Student: The target is an HxlR family transcriptional regulator: MNDCSEKCGGRYSYGLAATLSIIAGKWKPLILYFLLDGPKRYGELKRNVHGVSAKVLIQQLKELEADRVLARTDYKEVPPRVDYALTPLGRSLADKIVPLCTWGTENMAEMVNTLAERDRSL

The starting design is a 90-residue minibinder: SEEQRRDRAFISQYFTEEDLSAFTNEVNNAVDGLDDGDVDDEEERELFARLASRIATRYVNAKPGLSAAVKRRSRRILIKYYAAYYLGDQ

This is the structural model for those sequences.
């Protein structure tokens, strides 16, 4: 008896659901991706994650730290300096975000045409 | 910068690393606890200046043994850097 539901029948994946619970939203994947180059100061994240407010960024960073994918180092000085870095778990996760970037790049032409059609109907 | 080094030297005379860590955490918690949703850039700047001012005033006034002049300079330094920090200037 073949149980195809373990491989292809059921579309629900507890592993995917767990992953999404960590990275869901606009900002968390972008933060993790940016950190692949090494530790960043808060100001670097604020400037490079375009459009994020300080409130939202701090909330996102707190959640990622609580999920143990980021490590936070407070240098306890003035001006304030706080660095964020990927943990080993966080790096393994961020490495899986890279293929999503590649897919997006490879499919941009199709997405641009779709967006242009939507804008024309507006 | 030279200003930052002077300010750091001044603050370290009166505030321990634990004091500064607690202050940073308190400002972070105040920012995290805002319920108002998105604000524009000008409102964000004013919001952080007001938050930093309120928290710095309470923190500096609670520190025993500081002269009025030291309190004023400490507040000014803390407000300057913490408002700029959340705007991404640091």
């Amino acid at each position: 008896m073949n149980d195809c539901s373990e491989k292809c029948g059921g579309r629900y994946s507890y592993g995917l659901a767990a992953t999404l619970s960590i990275i869901a939203g606009k900002w968390k994947p972008l933060i993790l991706y940016f950190l692949l180059d090494g530790p960043k100061r808060y100001g670097e994240l604020k400037r490079n994650v375009h459009g994020v407010s300080a409130k939202v960024l701090i909330q996102q960073l707190k959640e990622l730290e609580a999920d143990r994918v980021l490590a936070r180092t407070d240098y306890k000085e003035v001006p304030p300096r706080v660095d964020y870095a990927l943990t080993p778990l966080g790096r393994s996760l961020a490495d899986k975000i890279v293929p999503l970037c590649t897919w997006g790049t490879e499919n941009m032409a199709e997405m641009v045409n779709t967006l242009a059609e939507r804008d024309r109907s507006l | 910068s030279e200003e930052q080094r002077r300010d750091r030297a001044f603050i370290s005379q009166y505030f321990t690393e634990e004091d500064l860590s607690a202050f940073t955490n308190e400002v972070n918690n105040a920012v995290d606890g805002l319920d108002d949703g998105d604000v524009d850039d000008e409102e964000e700047r004013e919001l952080f200046a007001r938050l930093a001012s309120r928290i710095a005033t309470r923190y500096v006034n609670a520190k025993p043994g500081l002269s009025a002049a030291v309190k004023r300079r400490s507040r000014r330094i803390l407000i300057k850097y913490y408002a700029a920090y959340y705007l991404g200037d640091q």

Where do they meet?

Tutor: One part of the target site is a loop running through K76, E77, V78, P79 and P80, which the binder covers with L20, Y81, Y82 and Y85. The other is helical, with target Y42, A54 and I58 among the positively charged R47, K55 and K62. All the contacts and outcomes we discuss are computed from predicted structures of the interface, not measured.

Student: What happens with D36->W and Y81->M?

Tutor: The design ranks far worse than the start, and no reliable bound arrangement is predicted. Binder Y81 in helix 4 rests on target V78 and P79, whereas loop residue D36 only grazes target K55. Losing the aromatic ring is a plausible cause, but the two replacements are not separated.

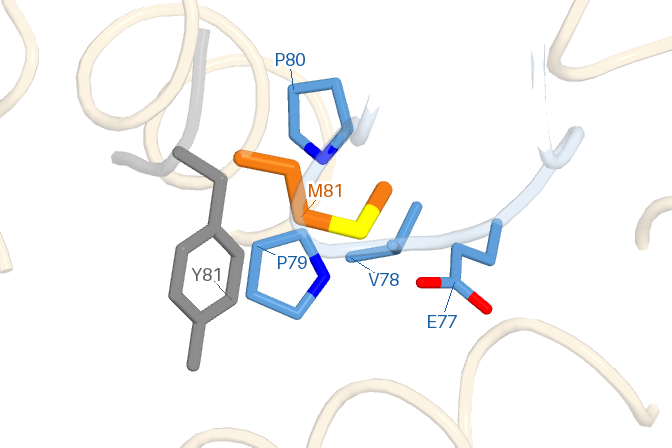
Y81->M laid onto the earlier pose near target V78, P79 and P80, with the old side chain gray, the new one orange and target residues blue. Here and below, any dashes link polar atoms that lie close in one sampled model; the text goes by what most predictions agree on, which may be fewer bonds.

Student: And D32->K, F48->L and Y81->W?

Tutor: Predicted binding is weaker, so the start stays. Binder D32 in helix 2 forms a salt bridge with target K62, and lysine puts two positive charges together instead. In helix 3, L48 hardly reaches target A54, which F48 lies against. W81 still covers target V78 and P79, so repulsion and lost packing are the likelier explanations.

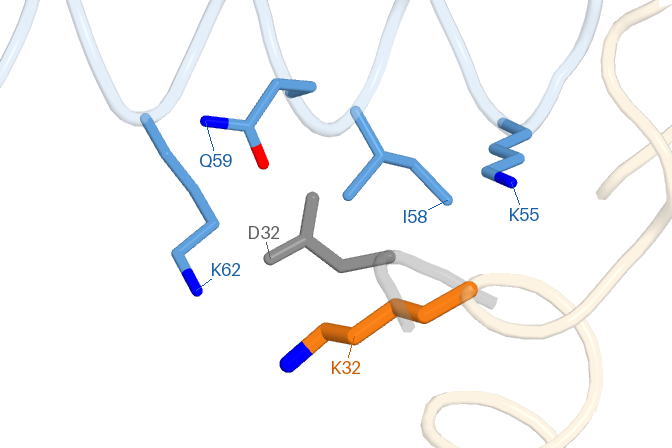
D32->K beside target K55, I58, Q59 and K62.

Student: What about E17->L, N25->W and N28->L, all in helix 2?

Tutor: They are predicted to impair binding greatly. In the start, E17 lies against target K76, while both asparagines brush target R72. Three polar side chains become hydrophobic near basic residues, which may suit them poorly, but the new complex is too uncertain to show this.

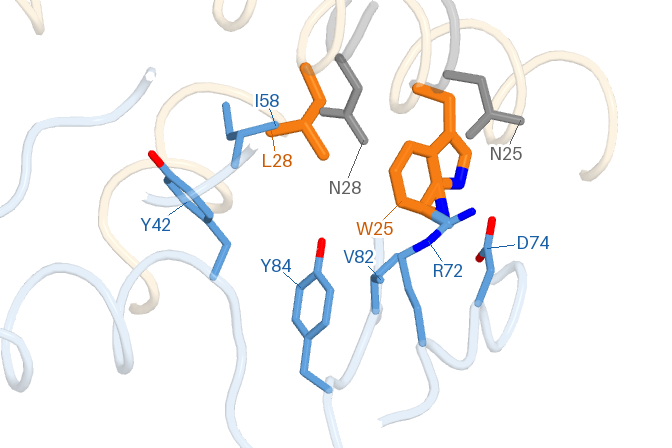
N28->L and N25->W with target Y42, I58, R72, D74, V82 and Y84.

Student: How do R8->Q, I11->E and N25->E fare?

Tutor: They rank far worse, with no dependable placement on the target. In helix 1, R8 hydrogen bonds to the backbone of target V78, and I11 lightly touches that residue. The shorter glutamine may miss the bond, and glutamate at 11 would bring charge near a nonpolar side chain.

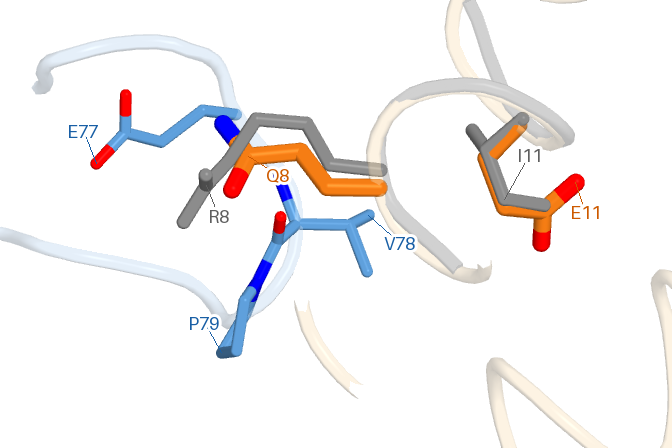
R8->Q and I11->E laid onto the earlier pose, with target E77, V78 and P79.

Student: What does V31->P do alone?

Tutor: It is expected to reduce affinity sharply. V31 sits in helix 2 against target K55 and I58, and the proline version has no trustworthy pose. Proline lacks the backbone hydrogen that helical bonding needs, so it may distort this stretch.

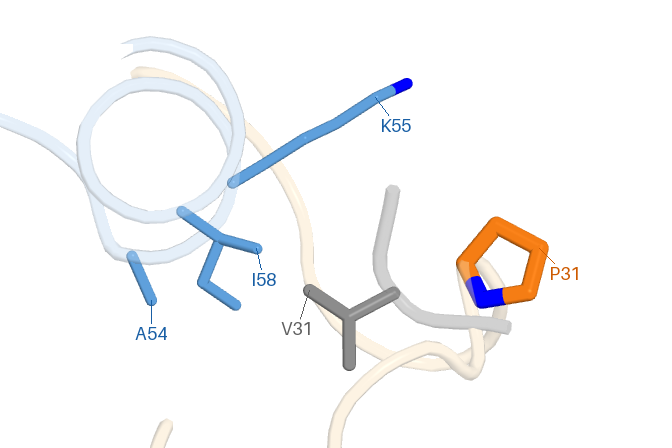
V31->P next to target A54, K55 and I58.

Student: And Y86->M?

Tutor: It is predicted to improve binding and becomes the best design so far. Y86 in helix 4 lies against target Y42 and I58 and makes a backbone hydrogen bond to Y42. Methionine only skims target Y42, K46 and A54, while binder V31 gains contact with A54. The lighter contacts do not readily explain the gain, though a flexible side chain may let its neighbours settle closer.

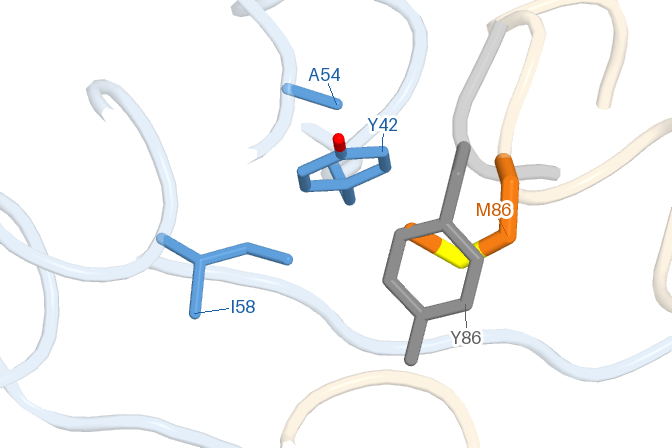
Y86->M among target Y42, A54 and I58.

Student: With M86 carried forward, what about V31->Y and G88->Y?

Tutor: Predicted binding is much weaker, and the binder's position becomes uncertain. V31 fits against target A54, K55 and I58, and the backbone of loop residue G88 hydrogen bonds to target R47. Either spot may lack room for a ring.

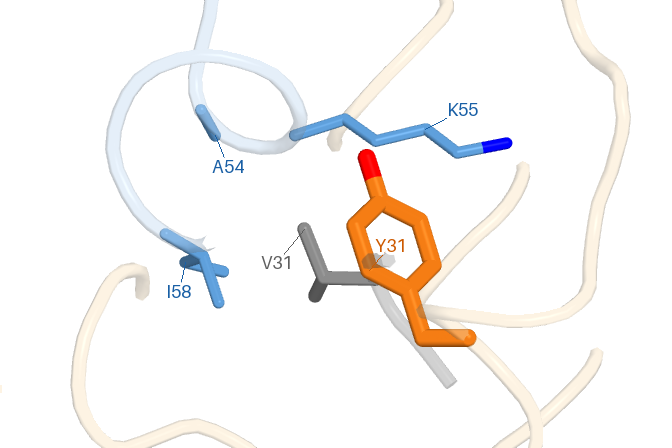
V31->Y facing target A54, K55 and I58.

Student: What comes of L20->F, F48->V and G88->K?

Tutor: This design ranks far worse and gives no credible complex. L20 in helix 2 nestles against target K76, E77 and V78, where phenylalanine may be too bulky. Valine shortens the reach toward target A54, and lysine adds positive charge near target R47. Any of these could contribute.

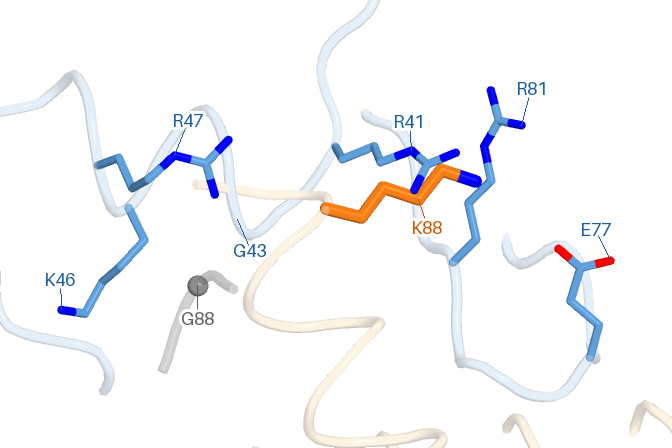
G88->K laid onto the earlier pose, near target R41, K46, R47 and R81.

Student: And Y82->F with Y85->V?

Tutor: The pair is predicted to impair binding severely, leaving the new contacts unresolved. In helix 4, Y82 touches target P80, while Y85 spans target Y42, P80 and V82. Phenylalanine keeps a ring and valine does not, so position 85 is the stronger suspect.

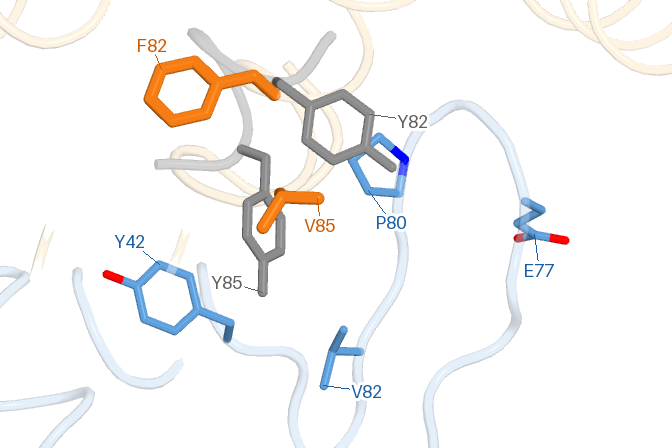
Y85->V and Y82->F laid onto the earlier pose, with target Y42, E77, P80 and V82.

Student: How about E17->G and D32->I?

Tutor: Predicted binding is stronger, and both join M86 in the best design so far. I32 gives up the salt bridge to target K62 and rests on target I58. G17 retains little contact with target K76, and binder N29 loses its hydrogen bond to K62. Nonpolar packing may outweigh those losses, but neither replacement is assessed alone.

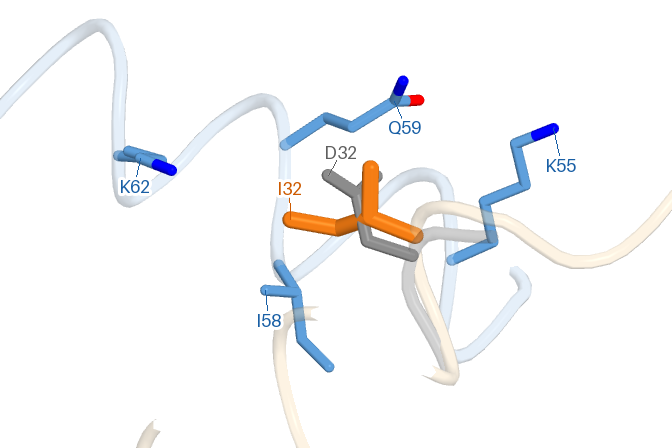
D32->I beside target K55, I58, Q59 and K62.

Student: From there, what do Q4->H, I32->Y and Y85->M do?

Tutor: They rank far worse. H4 in helix 1 keeps the contact with target P79, but Y32 meets target Q59 in place of I58. M85 holds target P80 and V82 yet loses Y42. Giving up two hydrophobic contacts could account for the drop.

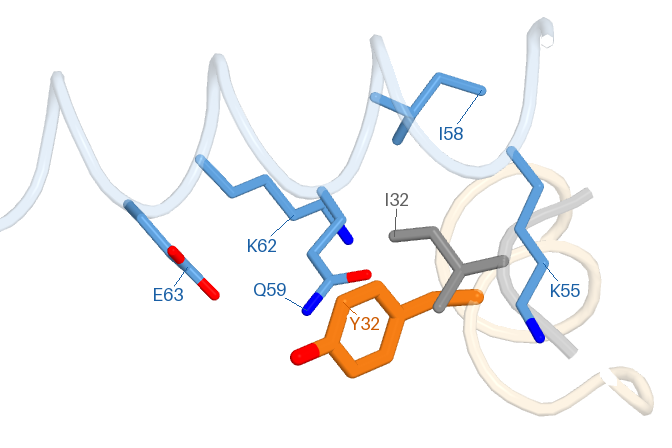
I32->Y with target K55, I58, Q59, K62 and E63.

Student: What about S21->N by itself?

Tutor: It is expected to reduce affinity greatly. S21 in helix 2 hydrogen bonds to target D74 and lies against target K76. Asparagine still bonds to D74 but leans on it instead of K76, and the binder shifts. The larger side chain may be unable to keep that bond without displacing the helix.

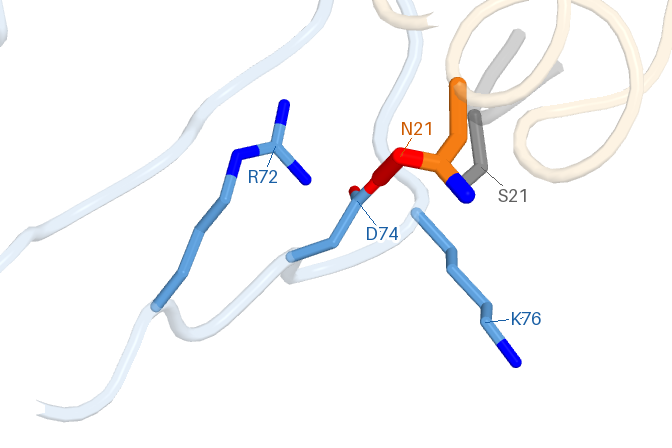
S21->N near target R72, D74 and K76.

Student: And N25->S, Y81->Q and Y82->R?

Tutor: Predicted binding is far weaker. In the best design so far, N25 hydrogen bonds to target R72, which serine scarcely reaches. Q81 keeps target P79 but loses V78, and R82 leaves target P80. Polar side chains probably cover this nonpolar stretch less well than rings.

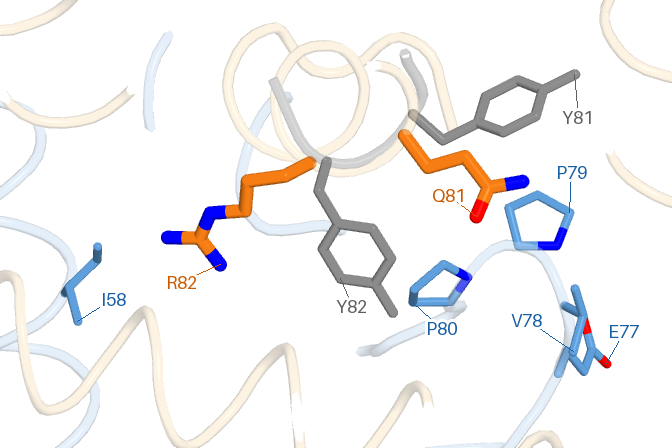
Y81->Q and Y82->R with target I58, E77, V78, P79 and P80.

Student: What is the result of N28->R, I32->E and Y81->W?

Tutor: The design ranks worse. N28 and I32 both rest on target I58, and their replacements leave it. E32 restores a salt bridge to target K62, but R28 brings positive charge close to target K62 and R72. W81 adds contact with target P80, apparently without making up the difference.

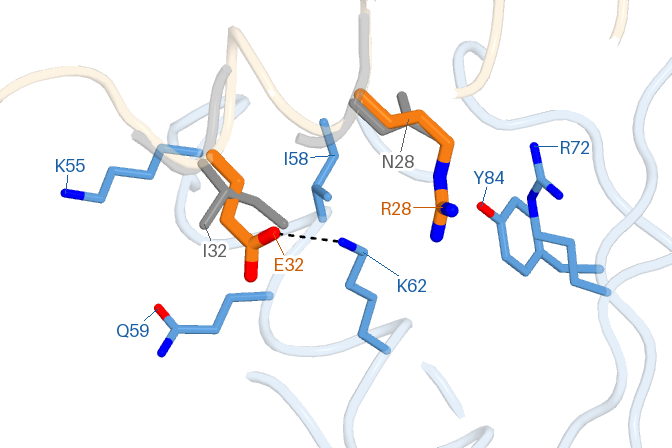
I32->E and N28->R near target I58, K62 and R72.

Student: How do R8->I and D89->L compare?

Tutor: They are predicted to impair binding. I8 lies against target V78 and P79, but its side chain cannot hydrogen bond to the V78 backbone. Loop residue D89 is just within reach of target R47, while leucine finds no steady partner. Losing either polar interaction may matter.

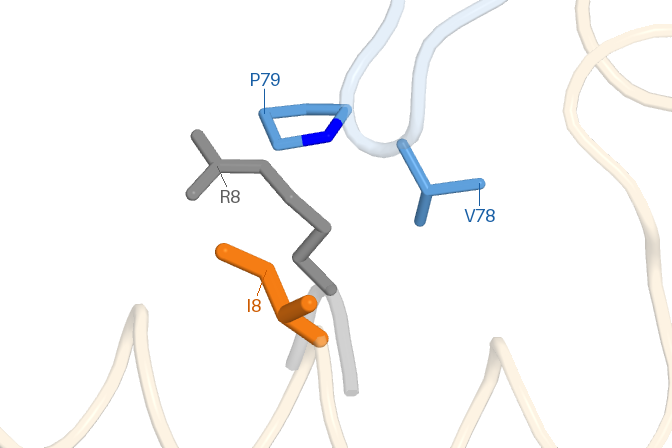
R8->I beside target V78 and P79.

Student: And D35->P, F48->I and L87->S?

Tutor: Together they are expected to enhance affinity, and all three are kept. In helix 4, L87 only grazes target K46, whereas S87 makes a backbone hydrogen bond to target R47. P35 brushes target K55, where D35 has no steady contact, and may stiffen its loop. I48 touches target A54 less than F48 does. Binder R8 also trades its hydrogen bond for packing against target V78 and P79, so no single change can take the credit.

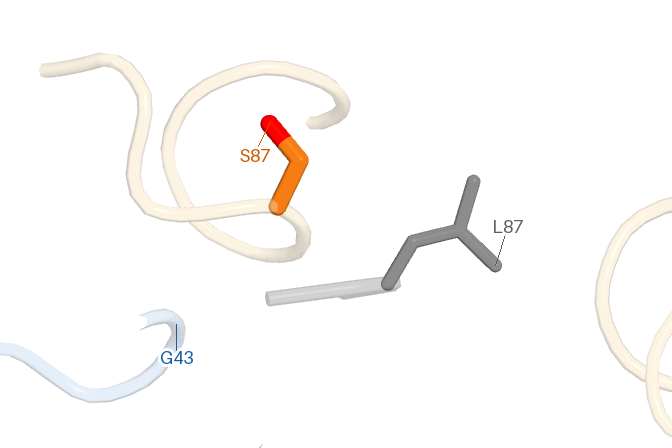
L87->S near target G43, with the old binder laid onto the new pose.

Student: Which design is best overall?

Tutor: That one, which ranks far better than the start and has a confidently predicted interface. It carries E17->G, D32->I, D35->P, F48->I, Y86->M and L87->S: SEEQRRDRAFISQYFTGEDLSAFTNEVNNAVIGLPDGDVDDEEERELIARLASRIATRYVNAKPGLSAAVKRRSRRILIKYYAAYMSGDQ

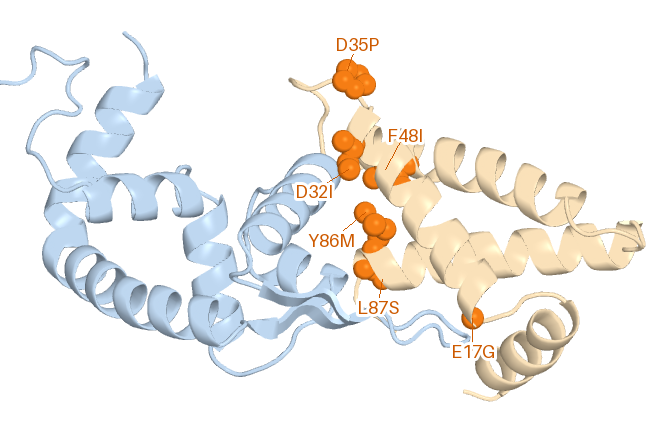
The whole final complex, with the target pale blue, the binder pale orange and side chains that differ from the start as orange spheres.

Student: So what does this target want from a binder?

Tutor: The predictions favor nonpolar cover on two patches. On the target loop from V78 to P80, that means binder L20 and an aromatic Y81, with R8 alongside and the ring of Y85 reaching target Y42 and V82. Around target A54 and I58, they favor moderately sized aliphatic side chains: binder V31, I32 and M86.

Polar contacts border these patches. A small S21 bonds to target D74, N25 to target R72 and the S87 backbone to target R47. Binder D36 pairs with target K55, and binder E44 bonds to the backbone of target A54 and K55.

The predictions disfavor proline at binder position 31 and asparagine at 21, each seen alone. Less certainly, because the replacements come in groups, they argue against bulky rings at 31 or 32, losing the rings at 81 or 85, and positive charge facing target R47, K62 or R72.